# Shaping a minibinder for an asymmetrical tetraphosphatase

The target is bis(5'-nucleosyl)-tetraphosphatase [asymmetrical] from Obtectomera.

Target sequence: MSPTRAAGLVIYRYSNELIQFLLLQTSYGIHHWTPPKGHVDPGESDWETALRETQEEAGYRKDDLEIDQTTKKVLSYEVNGKPKEVIYWLAKLIDPEAPVKLSDEHQDFKWLPLPQAQDLSGYDDMKQLLSEYYGLASRKLKQ

Starting 64-residue minibinder: QFPLSPEEFDRIMNDEQPNATPEERREIRRVTREQMRRRGLGRGRRGRLEARRLLYSLLSNFFP

This is the structural model for those sequences.
Amino acid sequence: MSPTRAAGLVIYRYSNELIQFLLLQTSYGIHHWTPPKGHVDPGESDWETALRETQEEAGYRKDDLEIDQTTKKVLSYEVNGKPKEVIYWLAKLIDPEAPVKLSDEHQDFKWLPLPQAQDLSGYDDMKQLLSEYYGLASRKLKQ
Amino acid sequence: QFPLSPEEFDRIMNDEQPNATPEERREIRRVTREQMRRRGLGRGRRGRLEARRLLYSLLSNFFP
Repeated sequence: MSPTRAAGLVIYRYSNELIQFLLLQTSYGIHHWTPPKGHVDPGESDWETALRETQEEAGYRKDDLEIDQTTKKVLSYEVNGKPKEVIYWLAKLIDPEAPVKLSDEHQDFKWLPLPQAQDLSGYDDMKQLLSEYYGLASRKLKQ
Repeated sequence: QFPLSPEEFDRIMNDEQPNATPEERREIRRVTREQMRRRGLGRGRRGRLEARRLLYSLLSNFFP
């Protein structure tokens, strides 16, 4: 059984001297909080998917973001016994005041510092990813 | 009535999430139909393709 595959961006902003991560809350199910992400469509690369889903779910276009493609990370796990892979890149929102524009699939969003983003996302692999991305974002801000 | 037939919905659900509960299947079906209606998706080739993409998107985010 081949894994389902999704791709997205972990988006951060630097605002009020804080690194804050964007999480979106689904409008259905148990209302999970995740970064913008979605299914890799036939004929799309993971990179194209991540950009498309970010625009659809958060309203940010590639030019709104600063993305280092070397930050690619893959989370691998099972959902209901079916393997799933989610590919992420780290992205900085260039204008920290640019508003999020939600689609019908999400009912809320939050910009959160690391501990609160980890708590809200809830999954250990996502908590670890956010910690690693916090380190990368901190280093980039010192440059 | 909607561009995604019940048979195609069931096929995608069984392929992607064979262990989804009856409650999860009902909720996904309801949300999929609602979003197809809001987007005005027709029964033509493009509307059917977009409806399939919508269901895959909902499944991806329903089971994150």

All structures and outcomes here are computed predictions that have not been tested experimentally.

## The first loop and second helix

The first design combines Gln17→Met/Gln35→Arg. In the starting binder, Gln17 sits in the first loop and hydrogen-bonds to target Asn80, while Gln35, in the second helix, only grazes target Tyr28, Asp104 and Glu105.

Predicted affinity is about unchanged, so the starting sequence remains the current lead. Met17 rests against target Asn80, and Arg35 forms salt bridges with both acidic residues. Losses elsewhere, including a hydrogen bond from binder Asn19, may offset these gains.

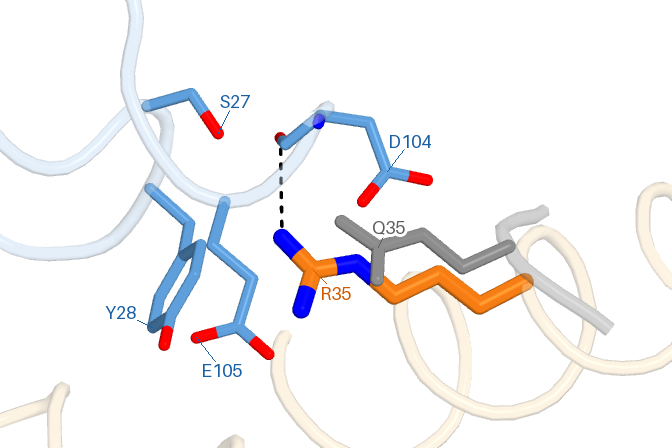
Gln35→Arg, with the old side chain in gray, the new one in orange, and target Ser27, Tyr28, Asp104 and Glu105 in blue. These views use one predicted model apiece and draw its polar contacts as dashes; the text follows the consensus of the predictions, so the two can differ.

Glu27→Leu replaces a second-helix residue that hydrogen-bonds to the backbone of target Gly29. The substitution is expected to reduce affinity. Leucine lies against target Ser27 and Tyr28, but the binder shifts and loses hydrogen bonds to target Asn80 and Lys82. The glutamate's bond, which a leucine side chain cannot make, may help set the binder's position.

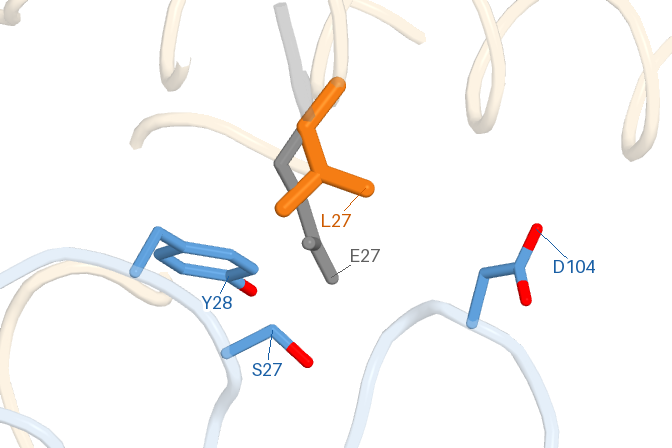
Glu27→Leu near target Ser27, Tyr28 and Asp104, with the old binder overlaid on the new pose.

## The third helix, the loop and the tail

Leu58→Phe/Phe62→Leu swaps two third-helix residues. Both touch target Tyr28, with Leu58 also reaching target Glu105 and Phe62 reaching target Gly29. Reduced affinity is expected, and the binder can no longer be placed reliably. Since the composition is identical, this patch probably cares about side-chain shape as well as hydrophobicity, though either substitution could be responsible.

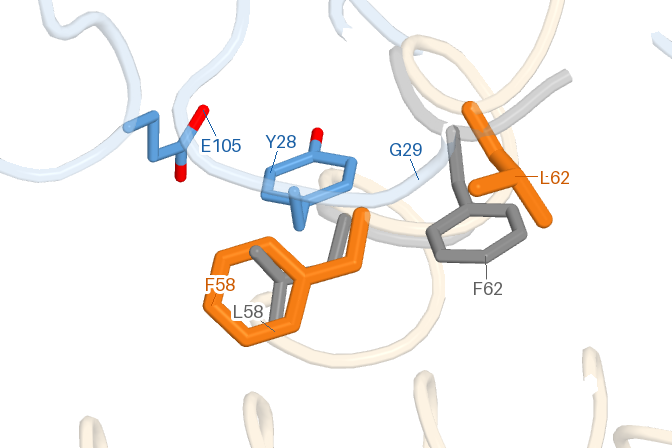
Leu58→Phe/Phe62→Leu with target Tyr28, Gly29 and Glu105.

Earlier in that helix, Arg53→Pro changes a residue that forms a salt bridge with target Asp41 but also lies near the like-charged target Arg52. This design is expected to reduce affinity. Proline finds no lasting contact with the target, and the likely costs are the missing salt bridge and strain in the helix.

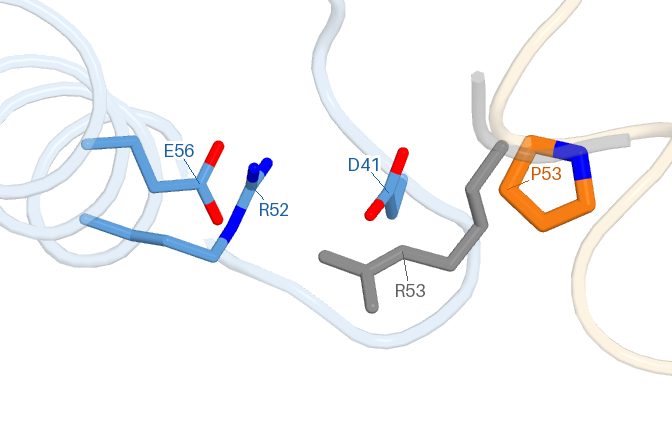
Arg53→Pro with target Asp41, Arg52 and Glu56.

Asn19→Met alters a loop residue that hydrogen-bonds to the backbone of target Asn80. A large reduction in affinity is predicted, with no dependable binding arrangement. Methionine lacks asparagine's amide, which suggests that this small polar group helps secure or shape the loop.

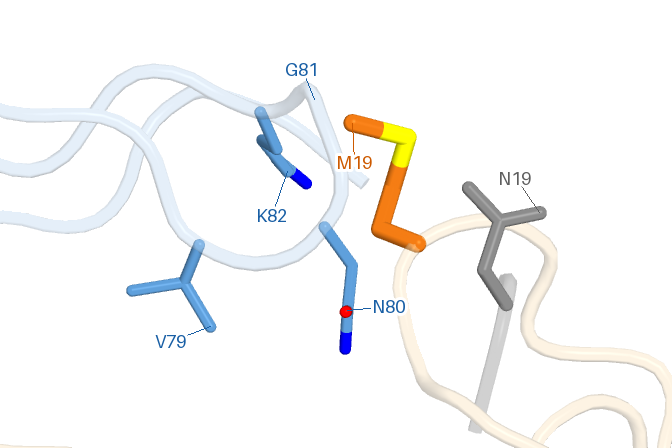
Asn19→Met with target Val79, Asn80, Gly81 and Lys82.

Ala20→Tyr/Ser60→Gln spans the loop and third helix. Ala20 just brushes target Asn80, while Ser60 sits against target His39 and uses its backbone to hydrogen-bond with target Lys37 and Lys84. The pair is expected to reduce affinity sharply, and the binder's placement becomes uncertain. Both side chains grow, so crowding is plausible, but their effects cannot be separated.

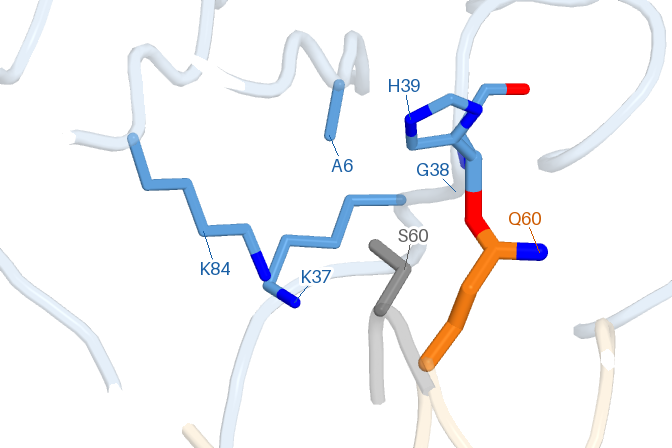
Ser60→Gln with target Ala6, Lys37, Gly38, His39 and Lys84.

In the binder's tail, Phe63→Asp replaces a residue whose ring meets target Val79 and whose backbone bonds to target Lys84. Expected affinity falls, and no clear pose emerges. A short, charged side chain is probably a poor partner for the nonpolar valine. The starting sequence is still the current lead.

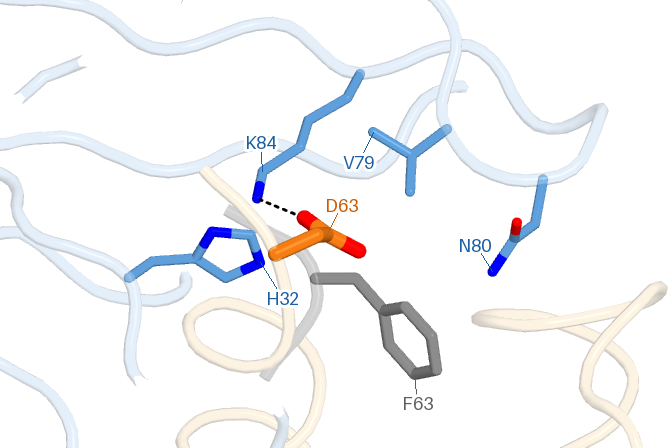
Phe63→Asp with target His32, Val79, Asn80 and Lys84.

## The helices facing target His39, Tyr28 and Glu105

Gln35→Lys/Ser60→Thr changes the glutamine at the edge of target Asp104 and Glu105, together with the serine against target His39. This combination is expected to enhance affinity and becomes the current lead.

Lys35 forms a salt bridge with target Glu105. Thr60 fits against target Gly38 and His39, hydrogen-bonds to the histidine and keeps the backbone bond to target Lys84. Binder Pro64 also gains contacts with target Lys84 and Tyr123. Charge pairing and closer packing could both contribute, so neither substitution takes the credit alone.

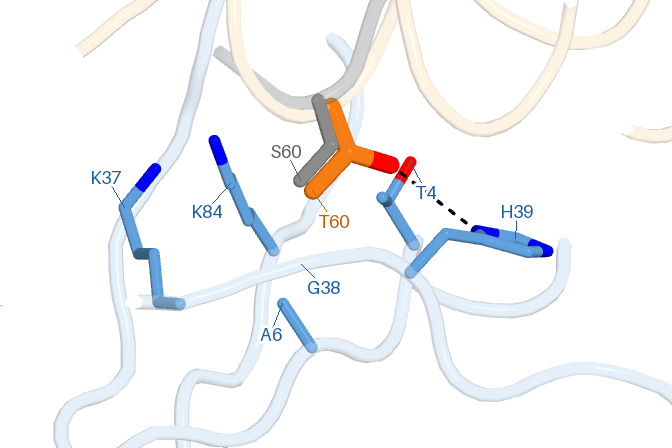
Ser60→Thr with target Thr4, Ala6, Lys37, Gly38, His39 and Lys84.

On this new background, Glu24→Lys reverses the charge of a second-helix residue that hardly reaches target Asn80. The prediction is reduced affinity. Lys24 makes no stable target contact, and binder Thr60, Phe62 and Pro64 each lose an interaction. The local contacts do not explain the result.

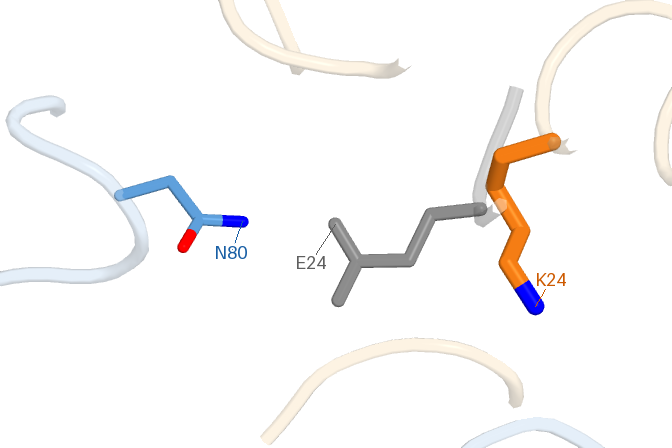
Glu24→Lys with target Asn80.

Thr60→Ala trims the side chain that touches target Gly38 and hydrogen-bonds to target His39. Affinity is expected to stay about level, and the current lead keeps threonine. Alanine still touches the histidine and retains the backbone bond to target Lys84, so the hydroxyl appears dispensable.

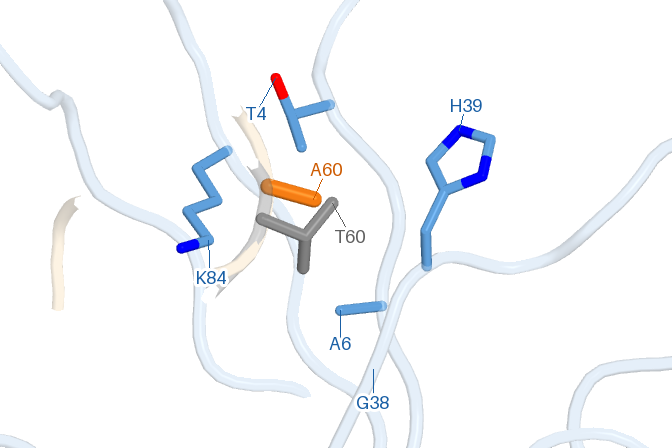
Thr60→Ala with target Thr4, Ala6, Gly38, His39 and Lys84.

One helical turn away, Tyr56→Leu changes another residue resting on target His39. No appreciable change in affinity is expected, and tyrosine stays. Leucine preserves the contact, suggesting that it does not require an aromatic ring.

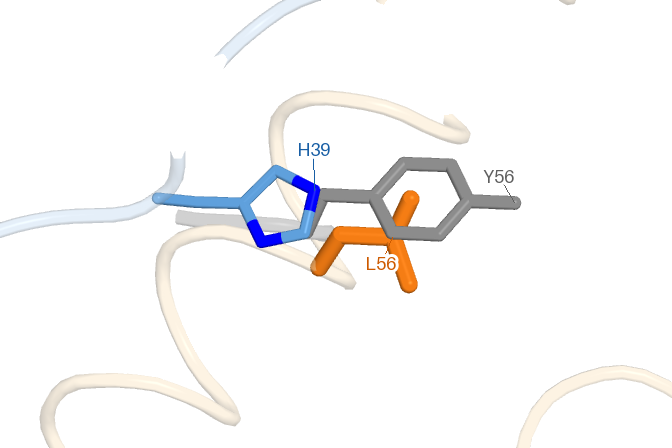
Tyr56→Leu with target His39.

Ser57→Thr adds a methyl group to a third-helix residue that, in the current lead, only skims target His39 and Glu53. It is expected to reduce affinity. Thr57 touches target Glu105 and new hydrogen bonds appear elsewhere, so the contacts offer no clear explanation. Threonine's branched side chain may suit this spot in the helix less well.

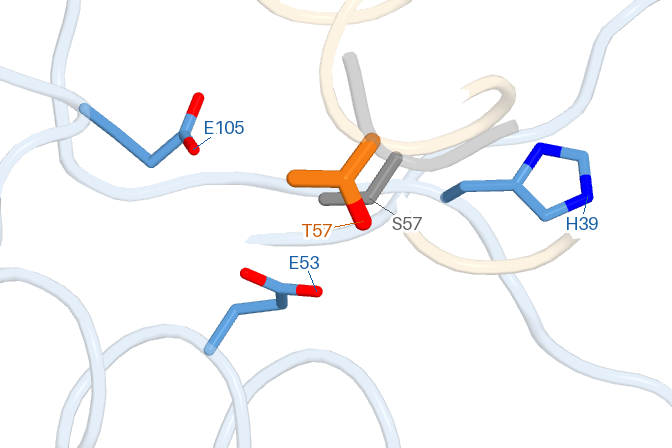
Ser57→Thr with target His39, Glu53 and Glu105.

Thr60→Leu puts a larger, nonpolar side chain where threonine meets target Gly38 and His39. Predicted affinity holds roughly steady, and the substitution is not carried forward. Leucine touches both residues and reaches target Ala6, but lacks threonine's hydrogen bonds. The extra packing may compensate for them.

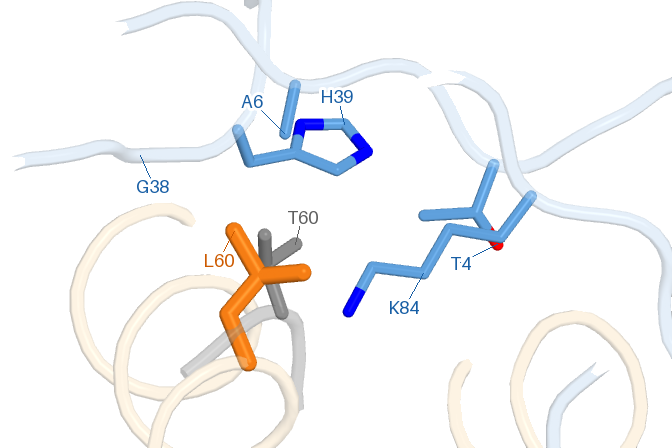
Thr60→Leu with target Thr4, Ala6, Gly38, His39 and Lys84.

Leu58→Pro replaces a third-helix residue lying against target Tyr28. This is expected to reduce affinity greatly. Proline still touches the tyrosine, although binder Gln17 loses its hydrogen bond to target Asn80. Those contact changes seem too modest to account for the drop. A likelier cause is that proline lacks the backbone NH needed to continue a helix's hydrogen bonding.

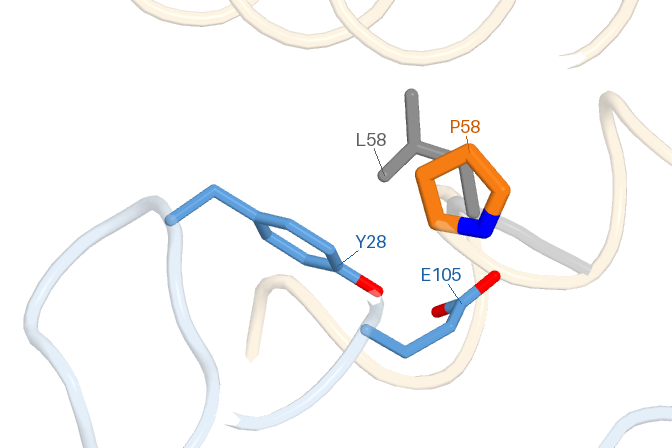
Leu58→Pro with target Tyr28 and Glu105.

Glu27→Val/Ser57→Thr changes the glutamate bonded to the backbone of target Gly29 and the serine lightly touching target His39 and Glu53. Together they are expected to reduce affinity. Val27 meets target Ser27 and Thr57 meets target His39, but the binder shifts, giving up contacts with target Asn80 and Lys82. This resembles the shift with Glu27→Leu, though Ser57→Thr is already unfavorable by itself.

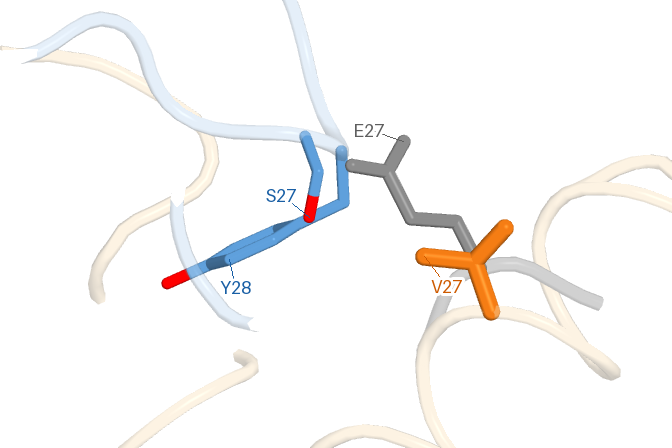
Glu27→Val near target Ser27 and Tyr28, with the old binder overlaid on the new pose.

Thr60→Lys brings a positive charge to the position that contacts target Gly38, His39 and Lys84. A reduction in affinity is expected. Lysine reaches target Thr4 and His39, while the binder moves and loses contacts with target Asn80 and Lys82. Because leucine is tolerated here, the trouble may be lysine's extra length or its charge near target Lys37 and Lys84.

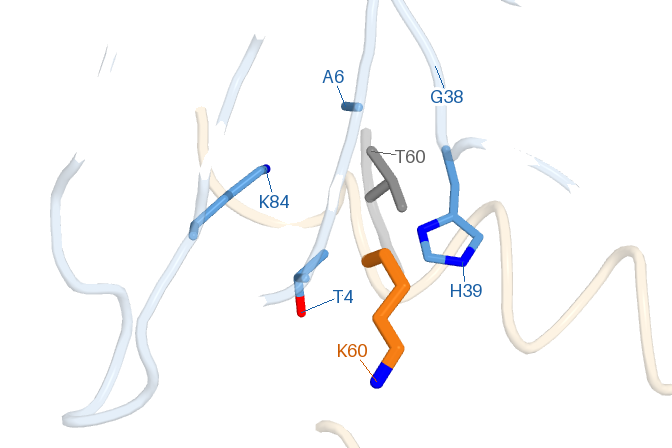
Thr60→Lys with target Thr4, Ala6, Gly38, His39 and Lys84.

## The target's acidic patch and Asn80 loop

Lys35→Leu exchanges the residue that forms a salt bridge with target Glu105 for an uncharged one. Enhanced affinity is expected, and this design, which retains Thr60, becomes the current lead.

Leu35 settles against target Asp104. Binder Arg39 now forms salt bridges with target Asp104 and Glu105, while binder Arg38 gives up its bridge to the aspartate. The acidic patch thus keeps a positive partner. Leucine may help by adding packing and favoring the helix while leaving the charge pairing to a better-placed neighbor.

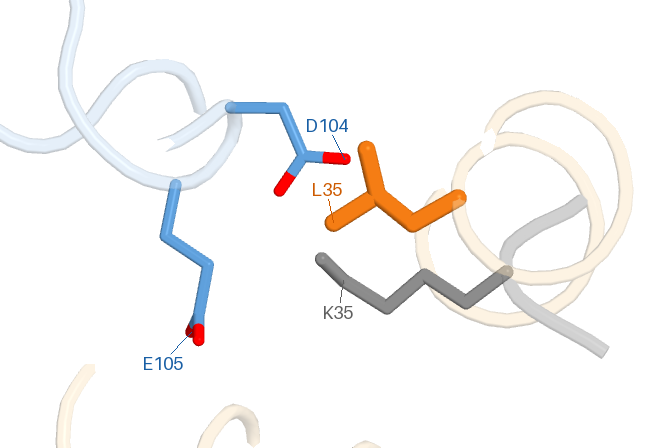
Lys35→Leu with target Asp104 and Glu105.

Gln17→Leu changes a loop residue that, in the current lead, makes only glancing contact with target Val79 and Asn80. The substitution is expected to enhance affinity and is kept.

Leu17 nestles against target Asn80. Elsewhere, binder Glu27 regains its bond to target Gly29, and binder Leu58 adds contacts with target Tyr28 and Glu105. Leucine may seat the loop better. Methionine makes a similar contact in the first design without a predicted gain, but it comes paired with Arg35 on a different background.

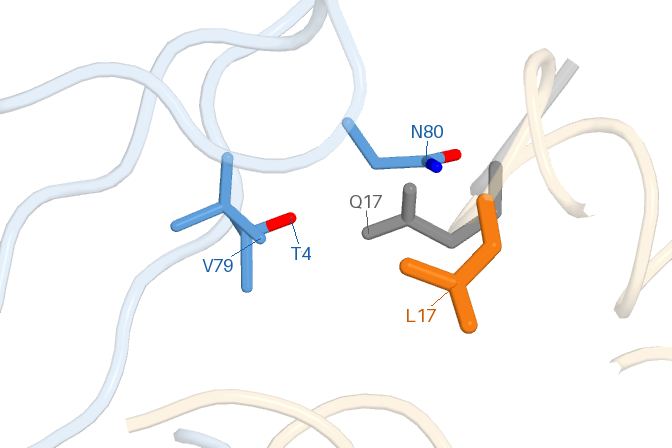
Gln17→Leu with target Thr4, Val79 and Asn80.

## The interface as a whole

The best design carries Gln17→Leu/Gln35→Leu/Ser60→Thr, a combination expected to enhance affinity greatly over the starting binder.

Final sequence: QFPLSPEEFDRIMNDELPNATPEERREIRRVTRELMRRRGLGRGRRGRLEARRLLYSLLTNFFP

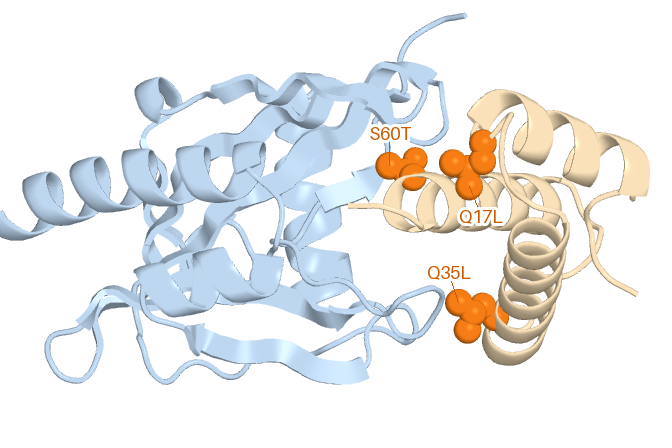
The final complex, with the target in pale blue, the binder in pale orange, and the substituted Leu17, Leu35 and Thr60 side chains as orange spheres.

The predictions favor a binder that holds several patches at once. Around target Asn80 and Lys82, binder Asp15, Glu16 and Asn19 supply polar contacts, with the asparagine appearing especially important, and leucine is preferred at position 17. At target Tyr28 and Gly29, the favored arrangement is a hydrogen-bonding Glu27 alongside nonpolar Val31, Leu58 and Phe62. Target Asp104 and Glu105 are best served by leucine at binder position 35, with Arg39 providing the charge.

In the binder's third helix and tail, the predictions favor keeping Arg53 opposite target Asp41, serine at 57, and Phe63 against target Val79. Binder Asn61 and Pro64 contribute hydrogen bonds but are never varied. There is more freedom around target His39, where binder position 56 accepts tyrosine or leucine and position 60 accepts threonine, alanine or leucine.

The predictions argue against proline at binder positions 53 and 58, lysine at 24 or 60, threonine at 57, aspartate at 63, and swapping residues 58 and 62. They also disfavor the Tyr20/Gln60 pair and nonpolar replacements for Asn19 or Glu27, both of which hydrogen-bond to the target's backbone.